Designing an antibody against the terminase small subunit

An arginine stands out on the target, the terminase small subunit from Pseudomonadota. In the starting model of an antibody Fv bound to it, the light chain gathers around this residue, while the heavy chain covers a neighboring, largely hydrophobic helical surface. All structures and binding outcomes here come from computation, not experiment.

Target: MRPRNEEASMLSRELDILMGERQRLLEVVGAAAALIASLDSRALPPTAVKSADLVATSINALSDETLRDALAAVRAEIEDGEPDDGEREGERVVSH

Starting design: VH: QVQLVQSGAEVKKPGESVKVSCKASGYSFIIFKMHWVRQAPGQGLEWMGWIAALLGKIQYNEKFKGRVTITADKSTSTAYMELSSLRSEDTAVYYCARVFLHTAYWGQGTTVTVSS VL: DIQMTQSPSSLSASVGDRVTITCKASQNVDDHLAWYQQKPGKAPKLLISSATYLQSGVPSRFSGSGSGTDFTLTISSLQPEDFATYFCQQDYSYPWTFGQGTKVEIK

Predicted starting complex, target first:
């Protein structure tokens, strides 16, 4: 019975919430992947090594499709944001 | 589990080029640097360069700049190292390696022999 | 480029001996030093990263120490499977550079 209208509205609302949450998680994953890709291990303080390894391991456990979606969510900033020659041997990471 | 499988041994003449492949599996190929390292017979290891496929970044050891080309194919998770204008001194075992933080995975090595 | 100098270039030792290999960098590399083991016909095997961090599956008889320019690999009680060539490597800056190697031979 008109459960169609009320059930459809509730389901649509739940779907919107889940899709919003998924999009935010993909953005976090995409940013984390870009962070891992830009890391030079020599710059990482010892207290961060275990956490960085956990991030990398978690990303490696994703399906290829999910990782692709996550990278697409942040793609423009990853691909276009590095015009300098960020290959300098740890200059940015050894400052302090 | 992480595996790096390299192409087979090559015999080349001076002046030719060689292209070695390294197929990666068991991890997200595009987010980690792939390094290339060689070892001449009875000698130490020599770093040649790396590629980071996600970032589109490459760095070469200046010793080989102009002769070495490192590329990657994201769709096949395969890295390539091409060395041109080969000399007898380029006779070595060529390795690919994925090194990140406290982990290192090495390919089995590809022997390249340059002789007349 | 950072030059890595190992000492000695070779040594002979008996099973059970304590073996010490040193590595000196031409400039400061903080703790960014790795030790590799290599057996004939095989790829290098990472033993120690960041000067002192022992890799999973590597026996506790292996240890690393040092920082800055002077580093040491120690094998507290040499075993038959430890006869190999050992290399240090700095990953402080590119190009990565390796020591010339130390060959550990059975006596």
């Amino acid at each position: 019975m008109r459960p169609r209208n009320e059930e459809a509205s509730m389901l649509s609302r739940e779907l919107d919430i889940l899709m919003g949450e998924r999009q935010r998680l993909l953005e976090v994953v995409g940013a984390a992947a870009a962070l891992i890709a830009s890391l030079d291990s020599r710059a990482l303080p010892p207290t961060a090594v275990k956490s960085a390894d956990l991030v990398a391991t978690s990303i490696n456990a994703l399906s290829d499709e999910t990782l692709r979606d996550a990278l697409a969510a942040v793609r423009a900033e990853i691909e276009d944001g590095e015009p300098d020659d960020g290959e300098r041997e740890g200059e940015r990471v050894v400052s302090h | 589990q992480v595996q790096l499988v390299q192409s087979g041994a090559e015999v080349k003449k001076p002046g030719e080029s060689v292209k070695v492949s390294c197929k990666a599996s068991g991890y997200s190929f595009i987010i980690f640097k792939m390094h290339w390292v060689r070892q001449a017979p009875g000698q130490g290891l020599e770093w040649m360069g790396w590629i980071a496929a996600l970032l589109g970044k490459i760095q070469y050891n200046e010793k080989f700049k102009g002769r070495v080309t490192i590329t990657a194919d994201k769709s096949t998770s395969t890295a390539y190292m091409e060395l041109s204008s080969l000399r007898s001194e380029d006779t070595a075992v060529y390795y690919c390696a994925r090194v990140f933080l406290h982990t290192a995975y090495w390919g089995q090595g590809t022997t390249v022999t340059v002789s007349s | 480029d950072i030059q890595m100098t190992q000492s000695p270039s070779s040594l002979s030792a008996s099973v059970g001996d304590r073996v010490t290999i040193t590595c000196k960098a031409s400039q400061n590399v903080d703790d960014h030093l790795a030790w590799y083991q290599q057996k004939p016909g095989k790829a290098p095997k990472l033993l120690i990263s960041s000067a002192t961090y022992l890799q999973s599956g590597v026996p506790s008889r292996f240890s690393g120490s040092g920082s800055g320019t002077d580093f040491t690999l120690t094998i507290s009680s040499l075993q038959p499977e430890d006869f190999a060539t050992y290399f240090c490597q700095q990953d402080y800056s590119y190009p990565w550079t390796f020591g010339q190697g130390t060959k550990v031979e059975i006596k």

Numbering runs sequentially along each chain, without an antibody numbering scheme. Binder residues are marked heavy or light, and all others belong to the target. Each round modifies the best design so far, called the reference.

Round 1 tries heavy F32V + heavy Q59Y + light H32I. Heavy F32 rests on the target's I36, A56 and N60, heavy Q59 has no lasting contact, and light H32 lies against R42 and hydrogen-bonds to its backbone. Set against the reference, the variant ranks lower for predicted binding. Neither new heavy residue holds a contact, and light I32 only grazes R42 and A43. Losing the phenyl ring's packing is a plausible cause, though the substitutions cannot be separated.

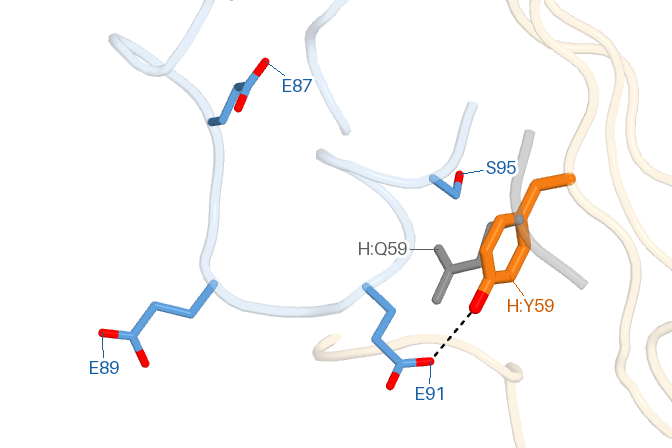
Heavy Q59Y with target E87, E89 and E91, showing the old side chain in gray, the new one in orange and target residues in blue. In every panel, a dashed line is a polar contact in that particular model; the description keeps to bonds found in a majority of the models.

Round 2 makes heavy L101F, replacing a leucine that sits against the target's S41, A52 and D53. This binder is predicted to stick less well than the reference. The ring reaches L39, L44 and V49 but leaves D53, and the pose shifts. Shape may matter more here than added hydrophobic surface.

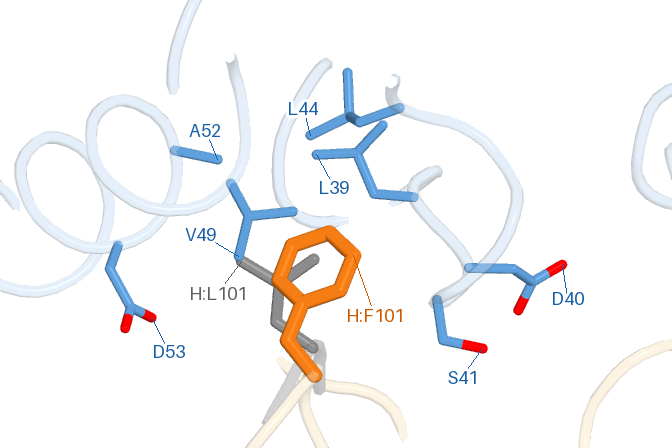
Heavy L101F among target L39, S41, L44, V49 and A52.

Round 3 pairs heavy I31P + light Y94V, where the old residues touch target I59 and R42 respectively. Predicted binding goes down. The model cannot place the variant reliably, so its contacts are unknown. Proline might distort the first heavy loop, but the lost tyrosine could also matter.

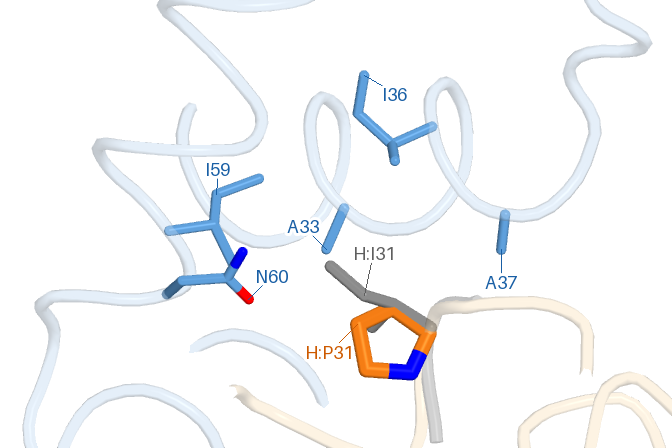
Heavy I31P, laid onto the earlier design's pose, with target A33, I36 and I59.

Round 4 tests heavy L101K, at the leucine beside target S41, A52 and D53. The variant ranks far below the reference for predicted binding, and no dependable pose emerges. Although D53 offers an opposite charge, partly burying a lysine probably costs more than that pairing could repay.

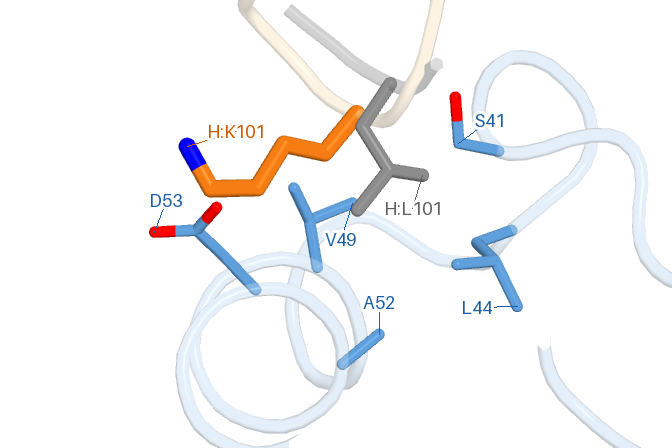
Heavy L101K with target S41, V49, A52 and D53.

Round 5 introduces heavy L54D, at a leucine nestled against target A34, A37 and L71. The binder is expected to hold the target less well than the reference. Its placement is uncertain, but the likely problem is that these nonpolar neighbors cannot replace the water a carboxylate must shed.

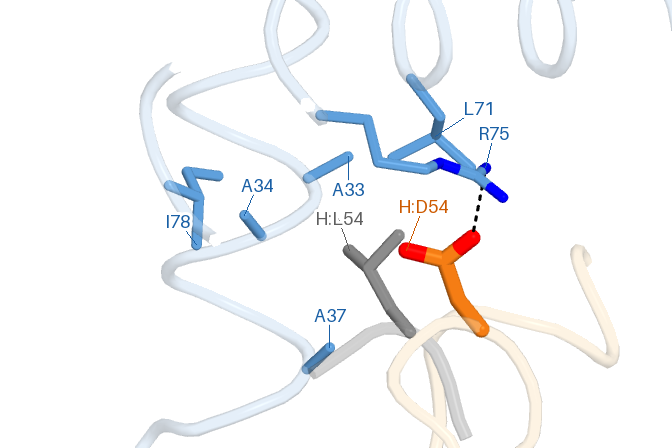
Heavy L54D with target A34, A37 and L71.

Round 6 combines light D91L + light Y94M. The aspartate brushes target S41 and R42, and the tyrosine leans on R42. Computed binding falls, and the pose is unresolved. Removing an acid near the arginine may hurt, though either substitution could be responsible.

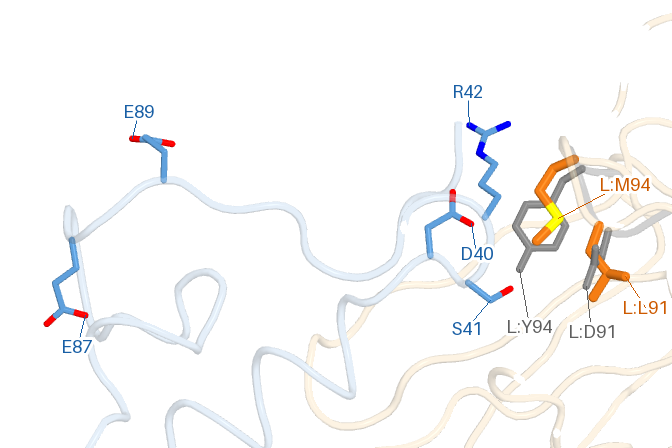
Light D91L and light Y94M with target D40, S41 and R42.

Round 7 brings heavy F100K + light Y94L. The phenylalanine covers target I36, L39 and A56, while the tyrosine meets R42. Compared with the reference, the variant ranks far lower for predicted binding. There is no trustworthy pose to inspect. A charge on a hydrophobic patch is the natural suspect, but it is not tested alone.

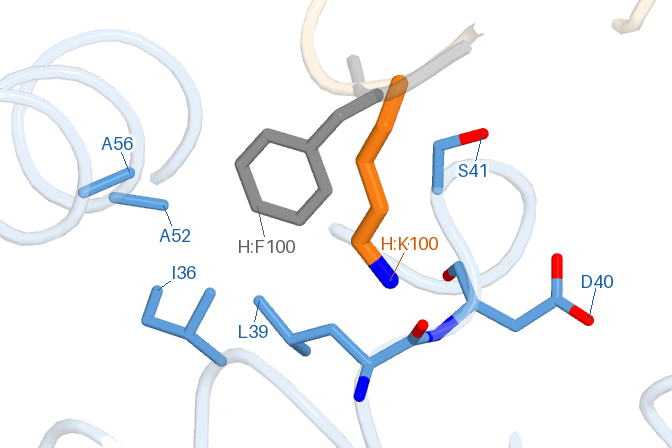
Heavy F100K, laid onto the earlier design's pose, with target I36, L39 and A56.

Round 8 makes light S93E, at a serine that just skims target R42. This binder is predicted to stick about as well as the reference, which remains the starting design. The glutamate finds no steady partner, suggesting that an acid gains little merely by being near the arginine.

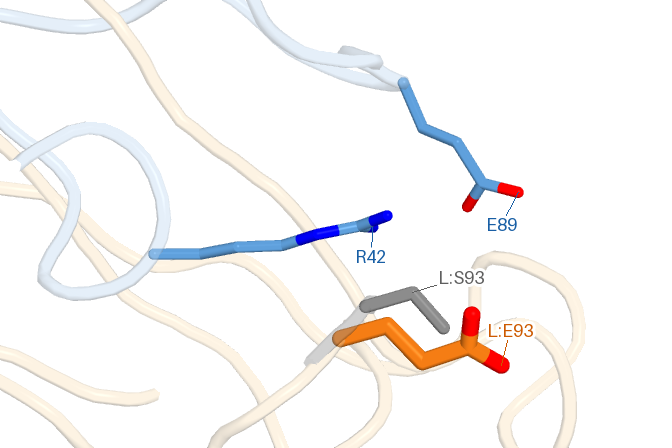
Light S93E with target R42 and E89.

Round 9 tries heavy I58V + heavy L101F + light S93Q. The isoleucine has no stable contact, the leucine meets target S41, A52 and D53, and the serine skims R42. Predicted binding drops. Heavy V58 and light Q93 only brush R88 and R42 respectively, while the ring lies on L39, D40, S41, L44 and V49. As in round 2, the phenylalanine may be too bulky for the leucine's place.

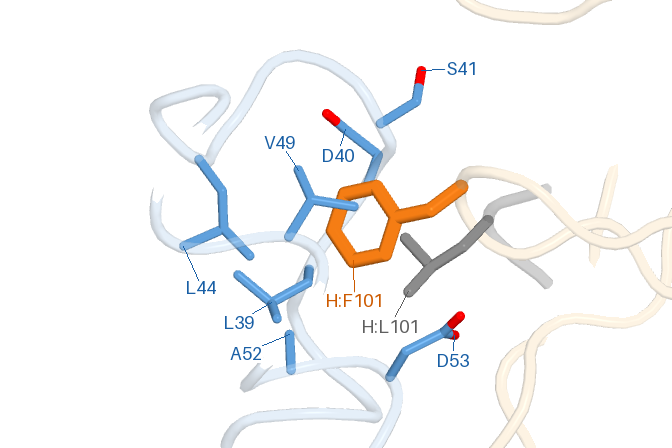
Heavy L101F with target L39, D40, S41, L44 and V49.

Round 10 pairs heavy A52V + light D91E. The alanine makes no steady contact, and the aspartate hardly reaches target S41 and R42. The variant ranks higher for predicted binding and becomes the reference. Heavy V52 now meets target A37 and light E91 lies against R42, although light Y92 loses its backbone hydrogen bond to R42 as the pose shifts. Each larger side chain seems to close a gap while keeping its chemistry, and either or both may account for the gain.

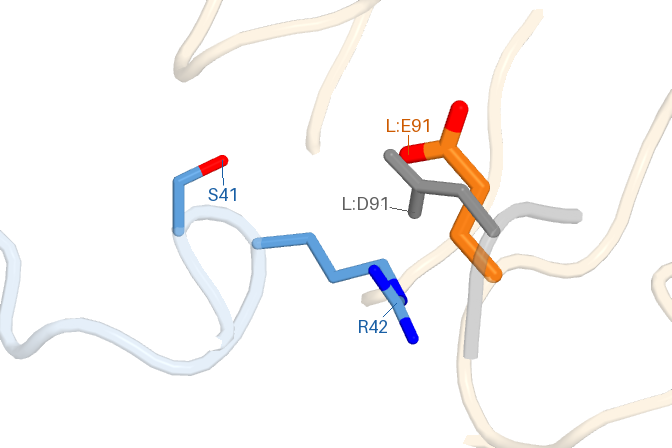
Light D91E with target S41 and R42.

Round 11 tests light H32R, at a histidine now resting on target A43. The binder is expected to hold about as well as the reference, so the substitution is left behind. The arginine keeps that contact and adds a salt bridge to D40. The cost of taking both charges out of water may cancel their attraction.

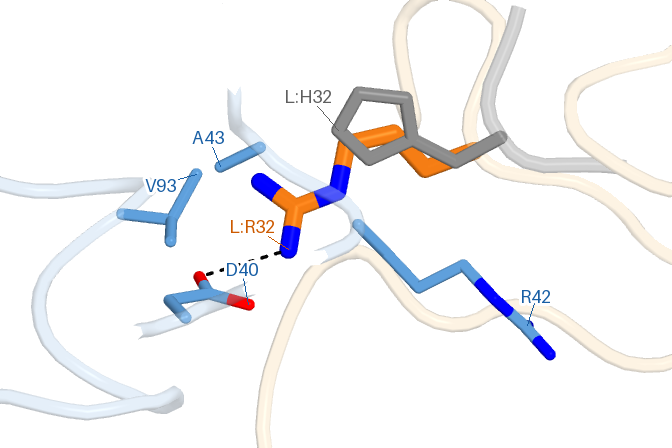
Light H32R with target D40, R42 and A43.

Round 12 combines heavy Y27Q + heavy L101H + light E91Q. The tyrosine grazes target N60, the leucine contacts S41, A52 and D53 and hydrogen-bonds to S41 through its backbone, and the glutamate lies against R42. Modelled binding falls sharply. Heavy Q27 picks up target D64, but heavy H101 and light Q91 keep only glancing contacts, and heavy S28 loses its backbone hydrogen bond to N60. Loosening several anchors probably outweighs the new contacts.

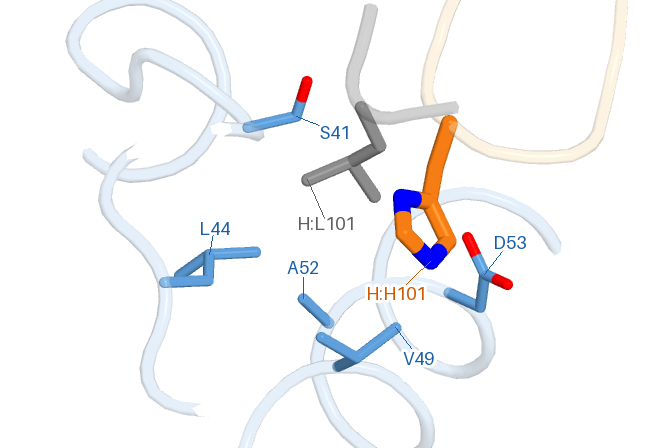
Heavy L101H with target S41, V49 and D53.

Round 13 makes heavy S28T, at a serine that touches target N60 and hydrogen-bonds to it through both backbone and side chain. The variant ranks above the reference for predicted binding and replaces it. Threonine keeps the same interactions, so contacts alone do not explain the gain. Its branched side chain may steady the loop.

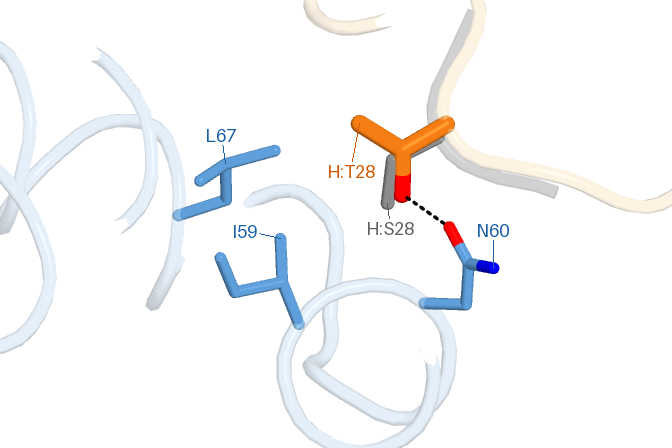
Heavy S28T with target I59, N60 and L67.

Round 14 tries heavy I31V + heavy V99P + heavy H102R. The isoleucine sits on target A33, I36 and I59, the valine meets R42, and the histidine brushes R42 and V49. This binder is predicted to stick better, and all three substitutions are carried forward. Heavy V31 keeps A33 and I36 while heavy T28 takes up I59. Heavy P99 only grazes R42, and heavy R102 settles against V49. That packing or a loop stiffened by proline could help, but no substitution is isolated.

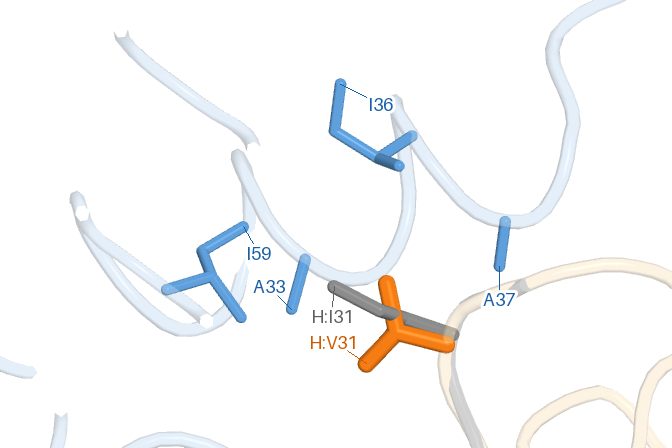
Heavy I31V with target A33, I36 and I59.

Round 15 pairs heavy F32R + heavy T103W. The phenylalanine rests on target I36, A56 and N60, and the threonine's backbone hydrogen-bonds to R42. Predicted binding drops far below the reference, with no reliable pose. The arginine may bury a charge, the tryptophan may crowd the interface, or both.

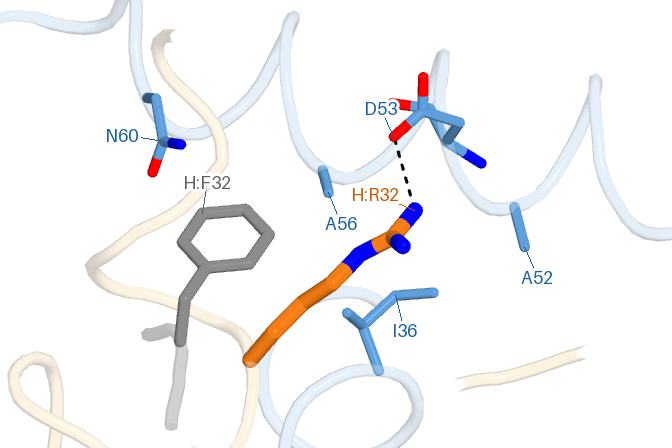
Heavy F32R with target I36, A56 and N60.

The best design is the one from round 14, carrying heavy S28T + heavy I31V + heavy A52V + heavy V99P + heavy H102R + light D91E. Its predicted binding is far better than the start's, and its interface is modelled with confidence.

Final design: VH: QVQLVQSGAEVKKPGESVKVSCKASGYTFIVFKMHWVRQAPGQGLEWMGWIVALLGKIQYNEKFKGRVTITADKSTSTAYMELSSLRSEDTAVYYCARPFLRTAYWGQGTTVTVSS VL: DIQMTQSPSSLSASVGDRVTITCKASQNVDDHLAWYQQKPGKAPKLLISSATYLQSGVPSRFSGSGSGTDFTLTISSLQPEDFATYFCQQEYSYPWTFGQGTKVEIK

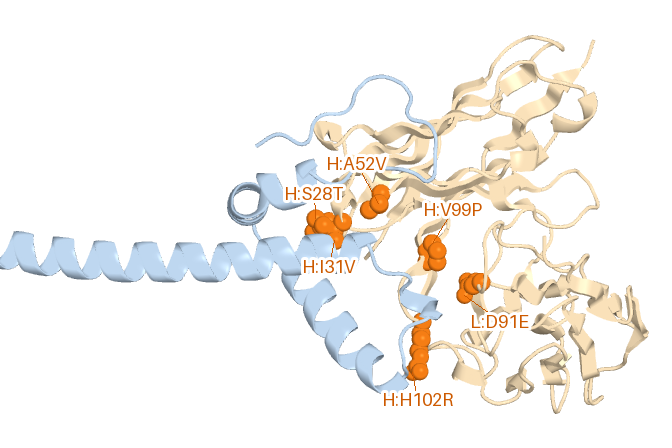
The whole final complex, with the target in pale blue, the binder in pale orange and side chains that differ from the start as orange spheres.

Against this target, the predictions favor a closely fitted hydrophobic core. That means aromatic rings at heavy 32 and 100 over target I36 and A56, and aliphatic side chains at heavy 31, 52, 54 and 55 across the surface around A33, A37 and L71. At heavy 101, leucine fares better than any variant replacing it.

Around that core, they favor threonine at heavy 28 to hydrogen-bond with target N60, and glutamate at light 91, which forms a salt bridge with R42 in the final model. The backbones of heavy L101 and heavy T103 also hold R42, while heavy K33 hydrogen-bonds to the backbone of L39, heavy R102 rests on V49 and light H32 on A43. The predictions argue against charges on the hydrophobic patch or extra bulk at heavy 101, and show no benefit from adding charge at light 32 or 93.